Designing a minibinder against RecX

The target is the regulatory protein RecX from a Flavobacteriales bacterium.

Target sequence: MSQQDLDRNLERAKRYCARQERAHQEVRDKLYQWGLHRGDVEGLLSRLISDGFLNESRFAEHYAVSKLRQKGWGRMKIEHMLRAKKVSLPCIRLALDAIDQNEYWEVLDQQLRRSWERTHARTGVRREGLVKRYLMSRGFEDEAIEEALTRLKETGEP

Starting binder: EDRDEREADNEDELYWLLWVLRQMRRSAAAAAADDDDDGGSGDEDLDDFLSLFDDDELELLRQALQ

Computed backbone of the complex, before any changes:
Amino acid sequence: MSQQDLDRNLERAKRYCARQERAHQEVRDKLYQWGLHRGDVEGLLSRLISDGFLNESRFAEHYAVSKLRQKGWGRMKIEHMLRAKKVSLPCIRLALDAIDQNEYWEVLDQQLRRSWERTHARTGVRREGLVKRYLMSRGFEDEAIEEALTRLKETGEP
Amino acid sequence: EDRDEREADNEDELYWLLWVLRQMRRSAAAAAADDDDDGGSGDEDLDDFLSLFDDDELELLRQALQ
Repeated sequence: MSQQDLDRNLERAKRYCARQERAHQEVRDKLYQWGLHRGDVEGLLSRLISDGFLNESRFAEHYAVSKLRQKGWGRMKIEHMLRAKKVSLPCIRLALDAIDQNEYWEVLDQQLRRSWERTHARTGVRREGLVKRYLMSRGFEDEAIEEALTRLKETGEP
Repeated sequence: EDRDEREADNEDELYWLLWVLRQMRRSAAAAAADDDDDGGSGDEDLDDFLSLFDDDELELLRQALQ
């Protein structure tokens, strides 16, 4: 590909990245769609990163906090989705660490209480099993779920 | 443009949901082996579980059949 074609595609990629935070793999895939080959794709990606148009830690942190707040996802599901986007493990760890601990517990507690109310027709181990499996599907850790269930039962809430 | 990212997210979220459903079936099989669950509750357990999901999650599962 000529240098003029590479410059044109770089400017196009800058505009693409400016529209929203992007994972590296999303941009890489877009560049392939534009017809670039591997060497040029990796070269343009490197330029976007060094010029500040692309930042995977920034993307991952925004993603994690947004999914907790907007979707009520726990850390395990957020990690799964970030891994599927090919985000590096260090970036994923930083993103999960950026989640406020108190906010995380508030979301878990809200999800627990809601699911508990919806399962009032069940009791005992069956009710607890349904709620636990649902909260696992939201991505919450087993230890956090068990602690939240223990607190709920100690308060006597129906 | 952004549609491709949404479709990839939907596929990855579907993978997550299917993984969860597989774990649920493993738990039900283990409970049945311990005689803690009634023999006729397989469909009812799934219905109870799915009733907890929001409409977006259920729609995602429905679209996977197409």

All structures and binding effects here are computed, not measured.

What does D9Y/D12M do in the binder's first helix? Asp9 forms a salt bridge with target Lys85, while Asp12 lies against target Met81 and Ala84 and makes a backbone hydrogen bond to His80.

Prediction: The pair is computed to destabilize the complex. Tyr9 reaches target Lys67 and Met81, and Met12 meets Met81, Ala84 and Lys85. These contacts may not repay the lost salt bridge and His80 bond.

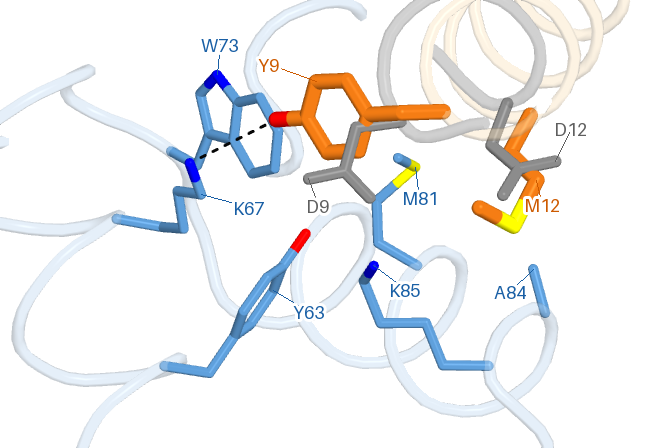
D9Y/D12M near target Lys67, Met81 and Lys85, with old side chains gray, new ones orange and target residues blue. Here and below, any dashes link polar atoms that lie close in one sampled model; the text follows the consensus of the predictions, so the two can differ.

How about E5Q/D12A, again on the starting design? Glu5, also in the first helix, pairs with target Arg22 but sits beside the negative Glu26.

Prediction: This variant is predicted to bind better and becomes the incumbent. Gln5 still touches target Glu26, and Ala12 keeps the His80 bond and Met81 contact. Removing charge beside an acid and a nonpolar patch plausibly helps, though neither change can be credited alone.

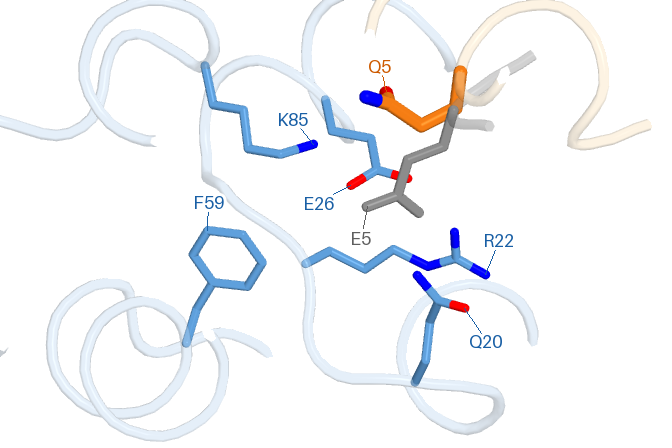
E5Q near target Arg22 and Glu26.

What follows from D9P/F53L? Asp9 pairs with target Lys85, and Phe53, in the loop after the binder's second helix, rests on target Tyr134 and Ser137.

Prediction: Computed binding is about the same, so the incumbent stays. Pro9 only grazes target Met81, and Leu53 target Ser137, which binder Phe49 now also reaches. Opposing effects could be cancelling.

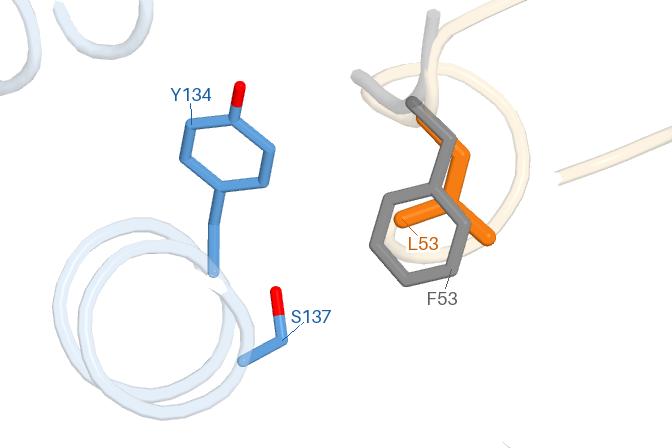
F53L beside target Tyr134 and Ser137.

How does D4E/W16F fare? In the first helix, Asp4 hydrogen-bonds to target Gln33. Trp16 nestles among target Met76, Lys77, His80, Ser137 and Gly139, hydrogen-bonding to the Ser137 backbone.

Prediction: The combination is computed to be unfavorable. Glu4 keeps its bond and Phe16 keeps the same neighbors, but phenylalanine has no ring NH to offer target Ser137, a likely cost.

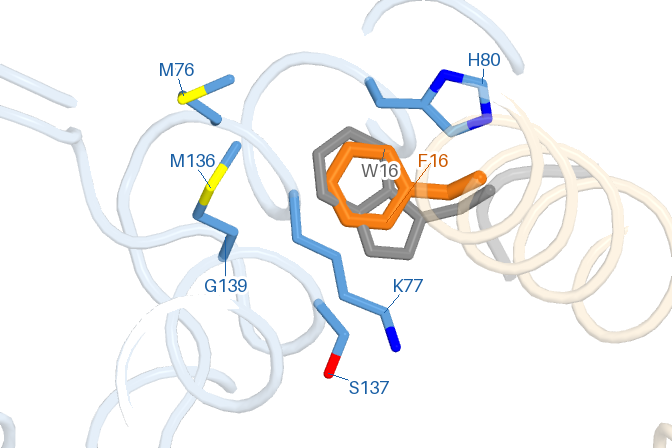
W16F among target Met76, His80 and Ser137.

What about D2Q/L17V? Near the binder's N-terminus, Asp2 pairs with target Arg22, close to Glu26. Leu17, in the first helix, brushes target Lys77.

Prediction: The variant is predicted to bind worse. Neither new residue holds a lasting target contact. The lost salt bridge or valine's poorer fit to helices could be responsible.

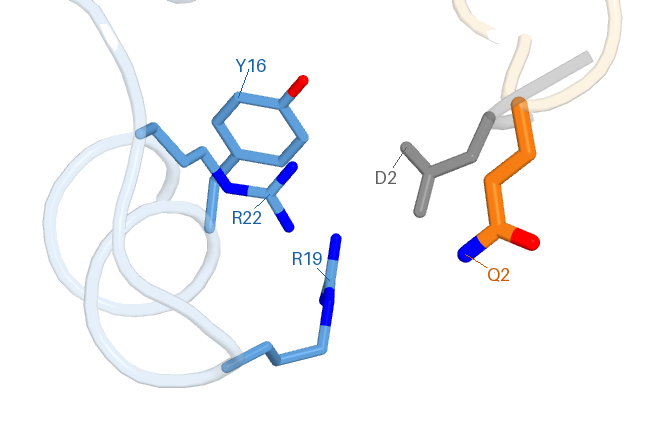
D2Q near target Tyr16, Arg19 and Arg22.

What does W16F do alone, replacing the tryptophan bonded to target Ser137?

Prediction: By itself, it is predicted to destabilize the complex. The smaller ring touches the same target residues without the hydrogen bond, suggesting that tryptophan's NH, and perhaps its breadth, matters here.

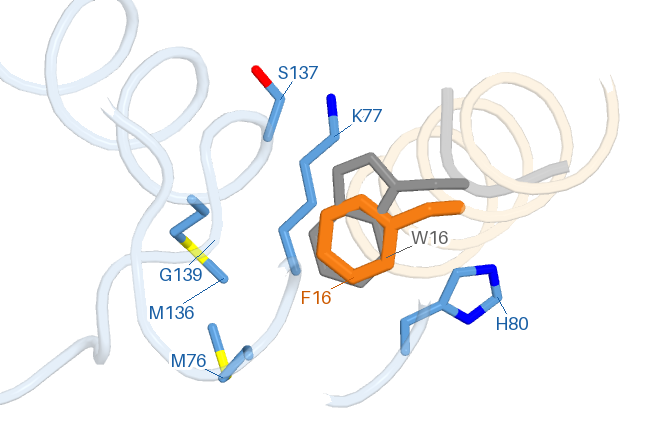
W16F with target Lys77, Ser137 and Gly139.

And Q5E/W16F, which makes that same swap while returning Gln5, beside target Glu26, to glutamate?

Prediction: This too is expected to bind worse. Glu5 gains a salt bridge to target Lys85 but again faces Glu26, and Phe16 lacks the Ser137 bond. Since W16F is unfavorable alone, the part played by Q5E is unclear.

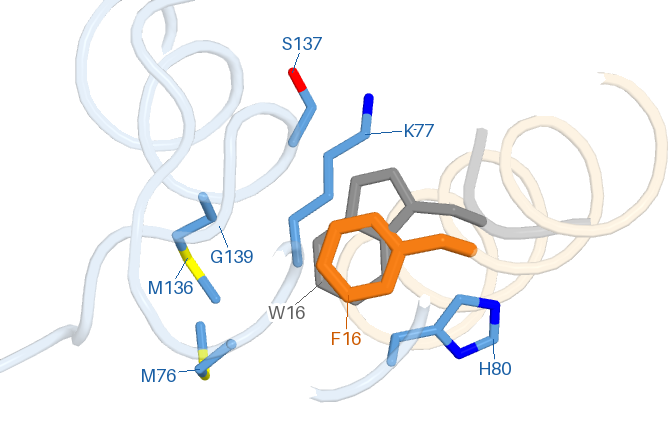
W16F near target Met76, Lys77 and His80.

What happens with A12E, where alanine touches target Met81 and makes a backbone bond to His80?

Prediction: The change is computed to be unfavorable. Glu12 hydrogen-bonds to target His80 and lies against Met81 and Ala84. Pulling a carboxylate out of water onto this largely nonpolar patch probably costs more than the added contact returns.

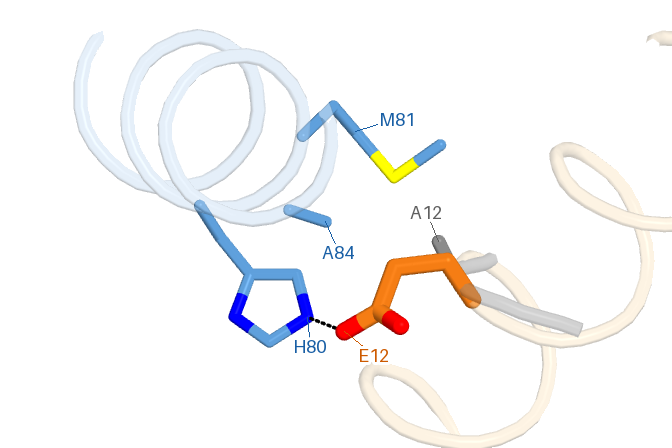
A12E against target His80, Met81 and Ala84.

Does D9E matter, lengthening the acid that pairs with target Lys85?

Prediction: Modelled binding hardly moves, and Asp9 stays. Glu9 pairs with target Lys67 instead, hydrogen-bonds to Tyr63 and touches Met81, apparently an even trade.

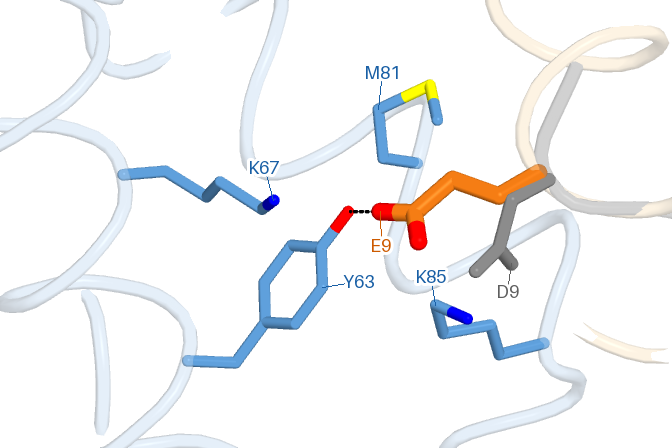
D9E among target Tyr63, Lys67 and Lys85.

What comes of E1D/E57Y? The terminal Glu1 skims target Lys30, while Glu57, in the third helix, forms salt bridges with target Lys77 and Arg138.

Prediction: Together they are predicted to destabilize the complex. Asp1 remains peripheral, and Tyr57 offers only a hydrogen bond to target Lys77. Losing the charge between these basic residues is the likelier cause.

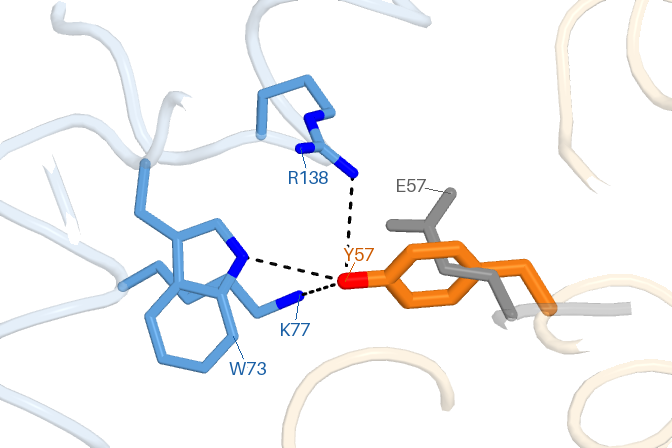
E57Y near target Trp73, Lys77 and Arg138.

How does S51A/D54Q compare? Ser51, in the second helix, has a backbone hydrogen bond to target Arg118, and Asp54, in the following loop, pairs with target Arg138.

Prediction: The computed effect is roughly neutral, and neither change is kept. Ala51 preserves the backbone bond, while Gln54 only brushes target Arg114, Tyr134 and Arg138. The salt bridge may be dispensable because binder Glu57 also engages that last arginine.

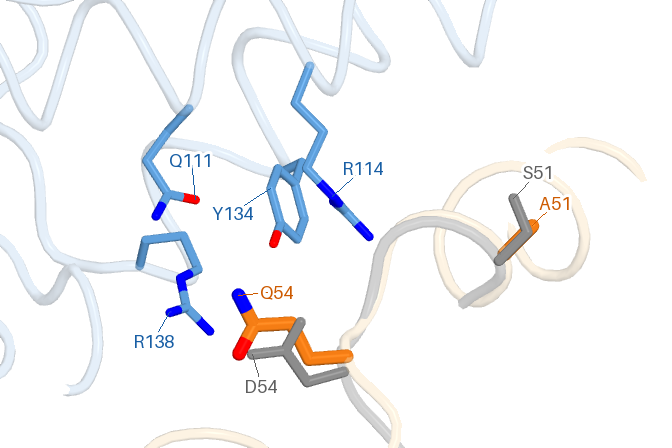
S51A/D54Q near target Arg114, Tyr134 and Arg138.

What does D9Q/L52E bring? Asp9 pairs with target Lys85, and Leu52, in the second helix, sits against target Ser115, Thr119 and Tyr134.

Prediction: This variant is predicted to bind far worse. Gln9 loses the salt bridge. Glu52 bonds to target Ser115 and pairs with Arg118, but binder Phe49 loses target Tyr134, and binder Glu13 loses target Trp73. A charge in leucine's place may disrupt the nonpolar packing, though neither change is tested alone.

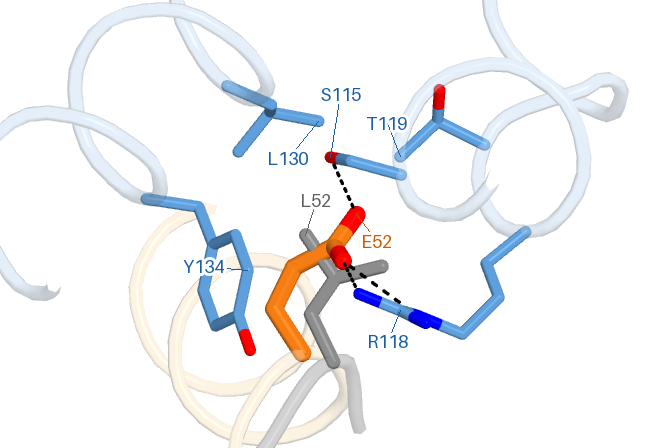
L52E among target Ser115, Arg118 and Tyr134.

What about D4E alone, at the residue hydrogen-bonded to target Gln33?

Prediction: Binding is computed to be essentially unchanged, so Asp4 remains. Glu4 hardly reaches target Gln33, suggesting that this bond contributes little.

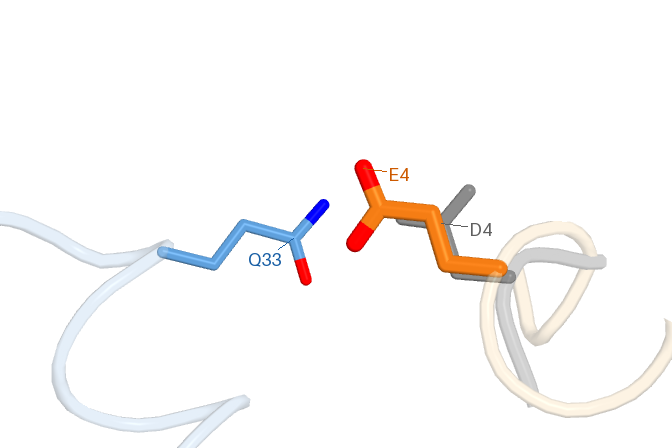
D4E beside target Gln33.

Where does D2E/A12K lead? Asp2 pairs with target Arg22, and Ala12 sits by target His80 and Met81.

Prediction: The complex is predicted to be destabilized. Glu2 keeps its salt bridge, while Lys12 stretches across target Met81 and Ala84 to the likewise positive Lys85. Repulsion or bulk could explain this, consistent with position 12 preferring something small and neutral.

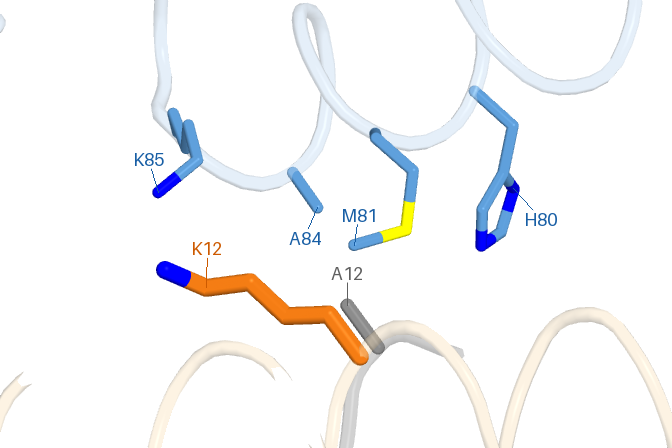
A12K near target Met81, Ala84 and Lys85.

Does Y15S make a difference, replacing a first-helix tyrosine in light contact with target His80?

Prediction: Expected binding is much the same, and the incumbent stands. Ser15 hydrogen-bonds to target His80, perhaps gaining little over bonding to water.

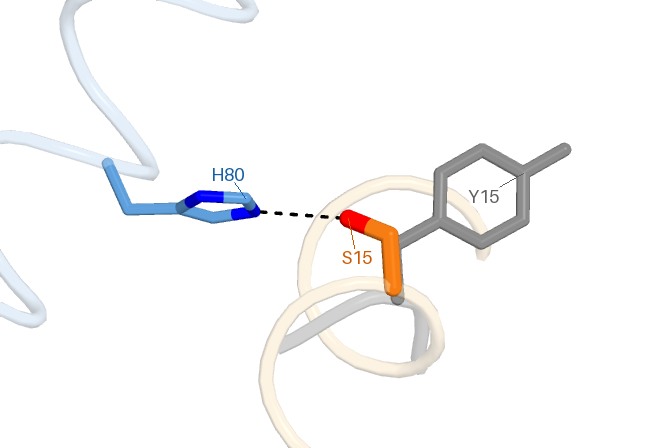
Y15S beside target His80.

What does F53L do alone, where the loop's phenylalanine leans on target Tyr134 and Ser137?

Prediction: It is predicted to stabilize the complex and joins the incumbent. Leu53 only grazes those residues, while binder Phe49 gains contact with target Ser137. The smaller side chain may let Phe49 settle, although other contacts are lost and the cause is uncertain. In hindsight, D9P probably masked this benefit.

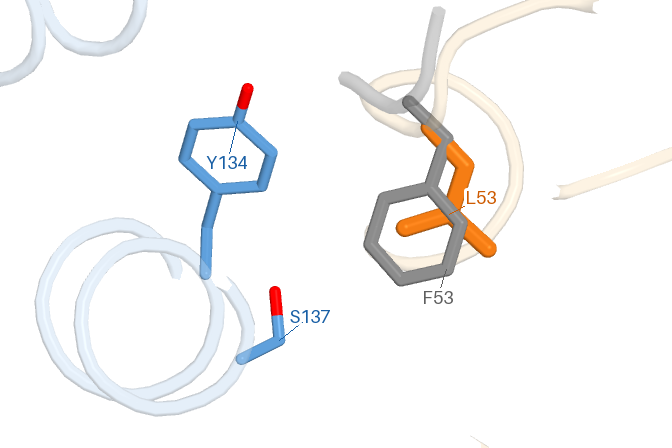
F53L with target Tyr134 and Ser137.

How does the same swap fare as F49L? In the second helix, Phe49 spans target Arg133, Tyr134 and Ser137.

Prediction: Here leucine is computed to be unfavorable. Of those target contacts it keeps only Tyr134, and extra packing by binder Leu52 and Leu53 apparently cannot replace the broad ring.

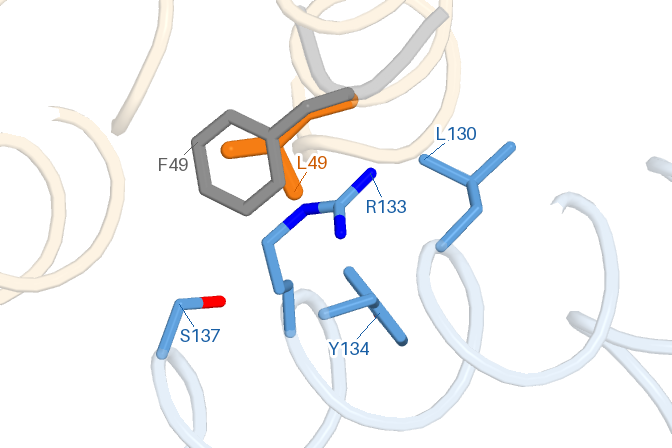
F49L against target Arg133, Tyr134 and Ser137.

What happens with E57K, at the glutamate paired with target Lys77 and Arg138?

Prediction: The variant is expected to bind worse. Lys57 makes only glancing contact with target Lys77, and binder Asp56 also loses its salt bridge to target Lys71. As with tyrosine, the likely problem is that this basic patch prefers an acid.

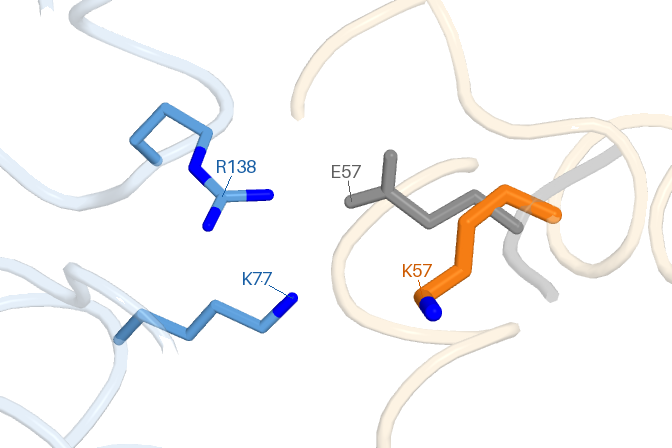
E57K near target Lys77 and Arg138.

The best design overall carries E5Q/D12A/F53L. It is predicted to bind far better than the start, with a confidently modelled interface.

Final binder: EDRDQREADNEAELYWLLWVLRQMRRSAAAAAADDDDDGGSGDEDLDDFLSLLDDDELELLRQALQ

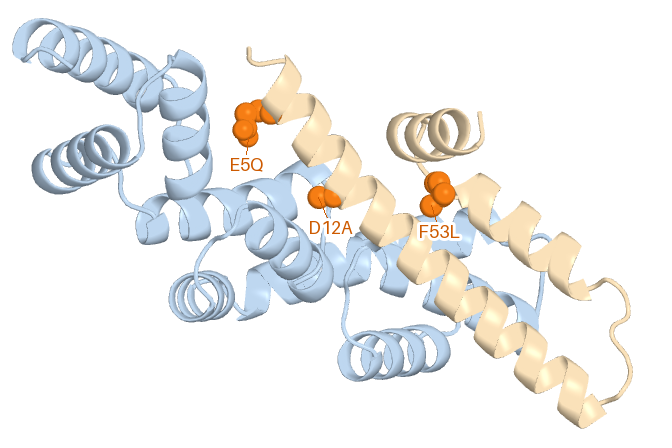
The final complex, with the target pale blue, the binder pale orange and the E5Q/D12A/F53L side chains as orange spheres.

For RecX, the predictions favor nonpolar anchors flanked by acids. Binder position 16 suits tryptophan, which lies against target Met76, Lys77 and His80 while bonding to the Ser137 backbone. Around target Tyr134, they favor phenylalanine at binder position 49, leucine over phenylalanine at 53 and, on less direct evidence, leucine at 52. Position 57 suits an acid facing target Lys77 and Arg138. Alanine at 12 and neutral glutamine at 5 are favored as a pair, while 4, 15, 51 and 54 appear more tolerant.

The predictions argue against shrinking the binder's rings at 16 and 49, removing the acid at 57, and placing charge at 12 or probably 52, even when it brings a new hydrogen bond or salt bridge.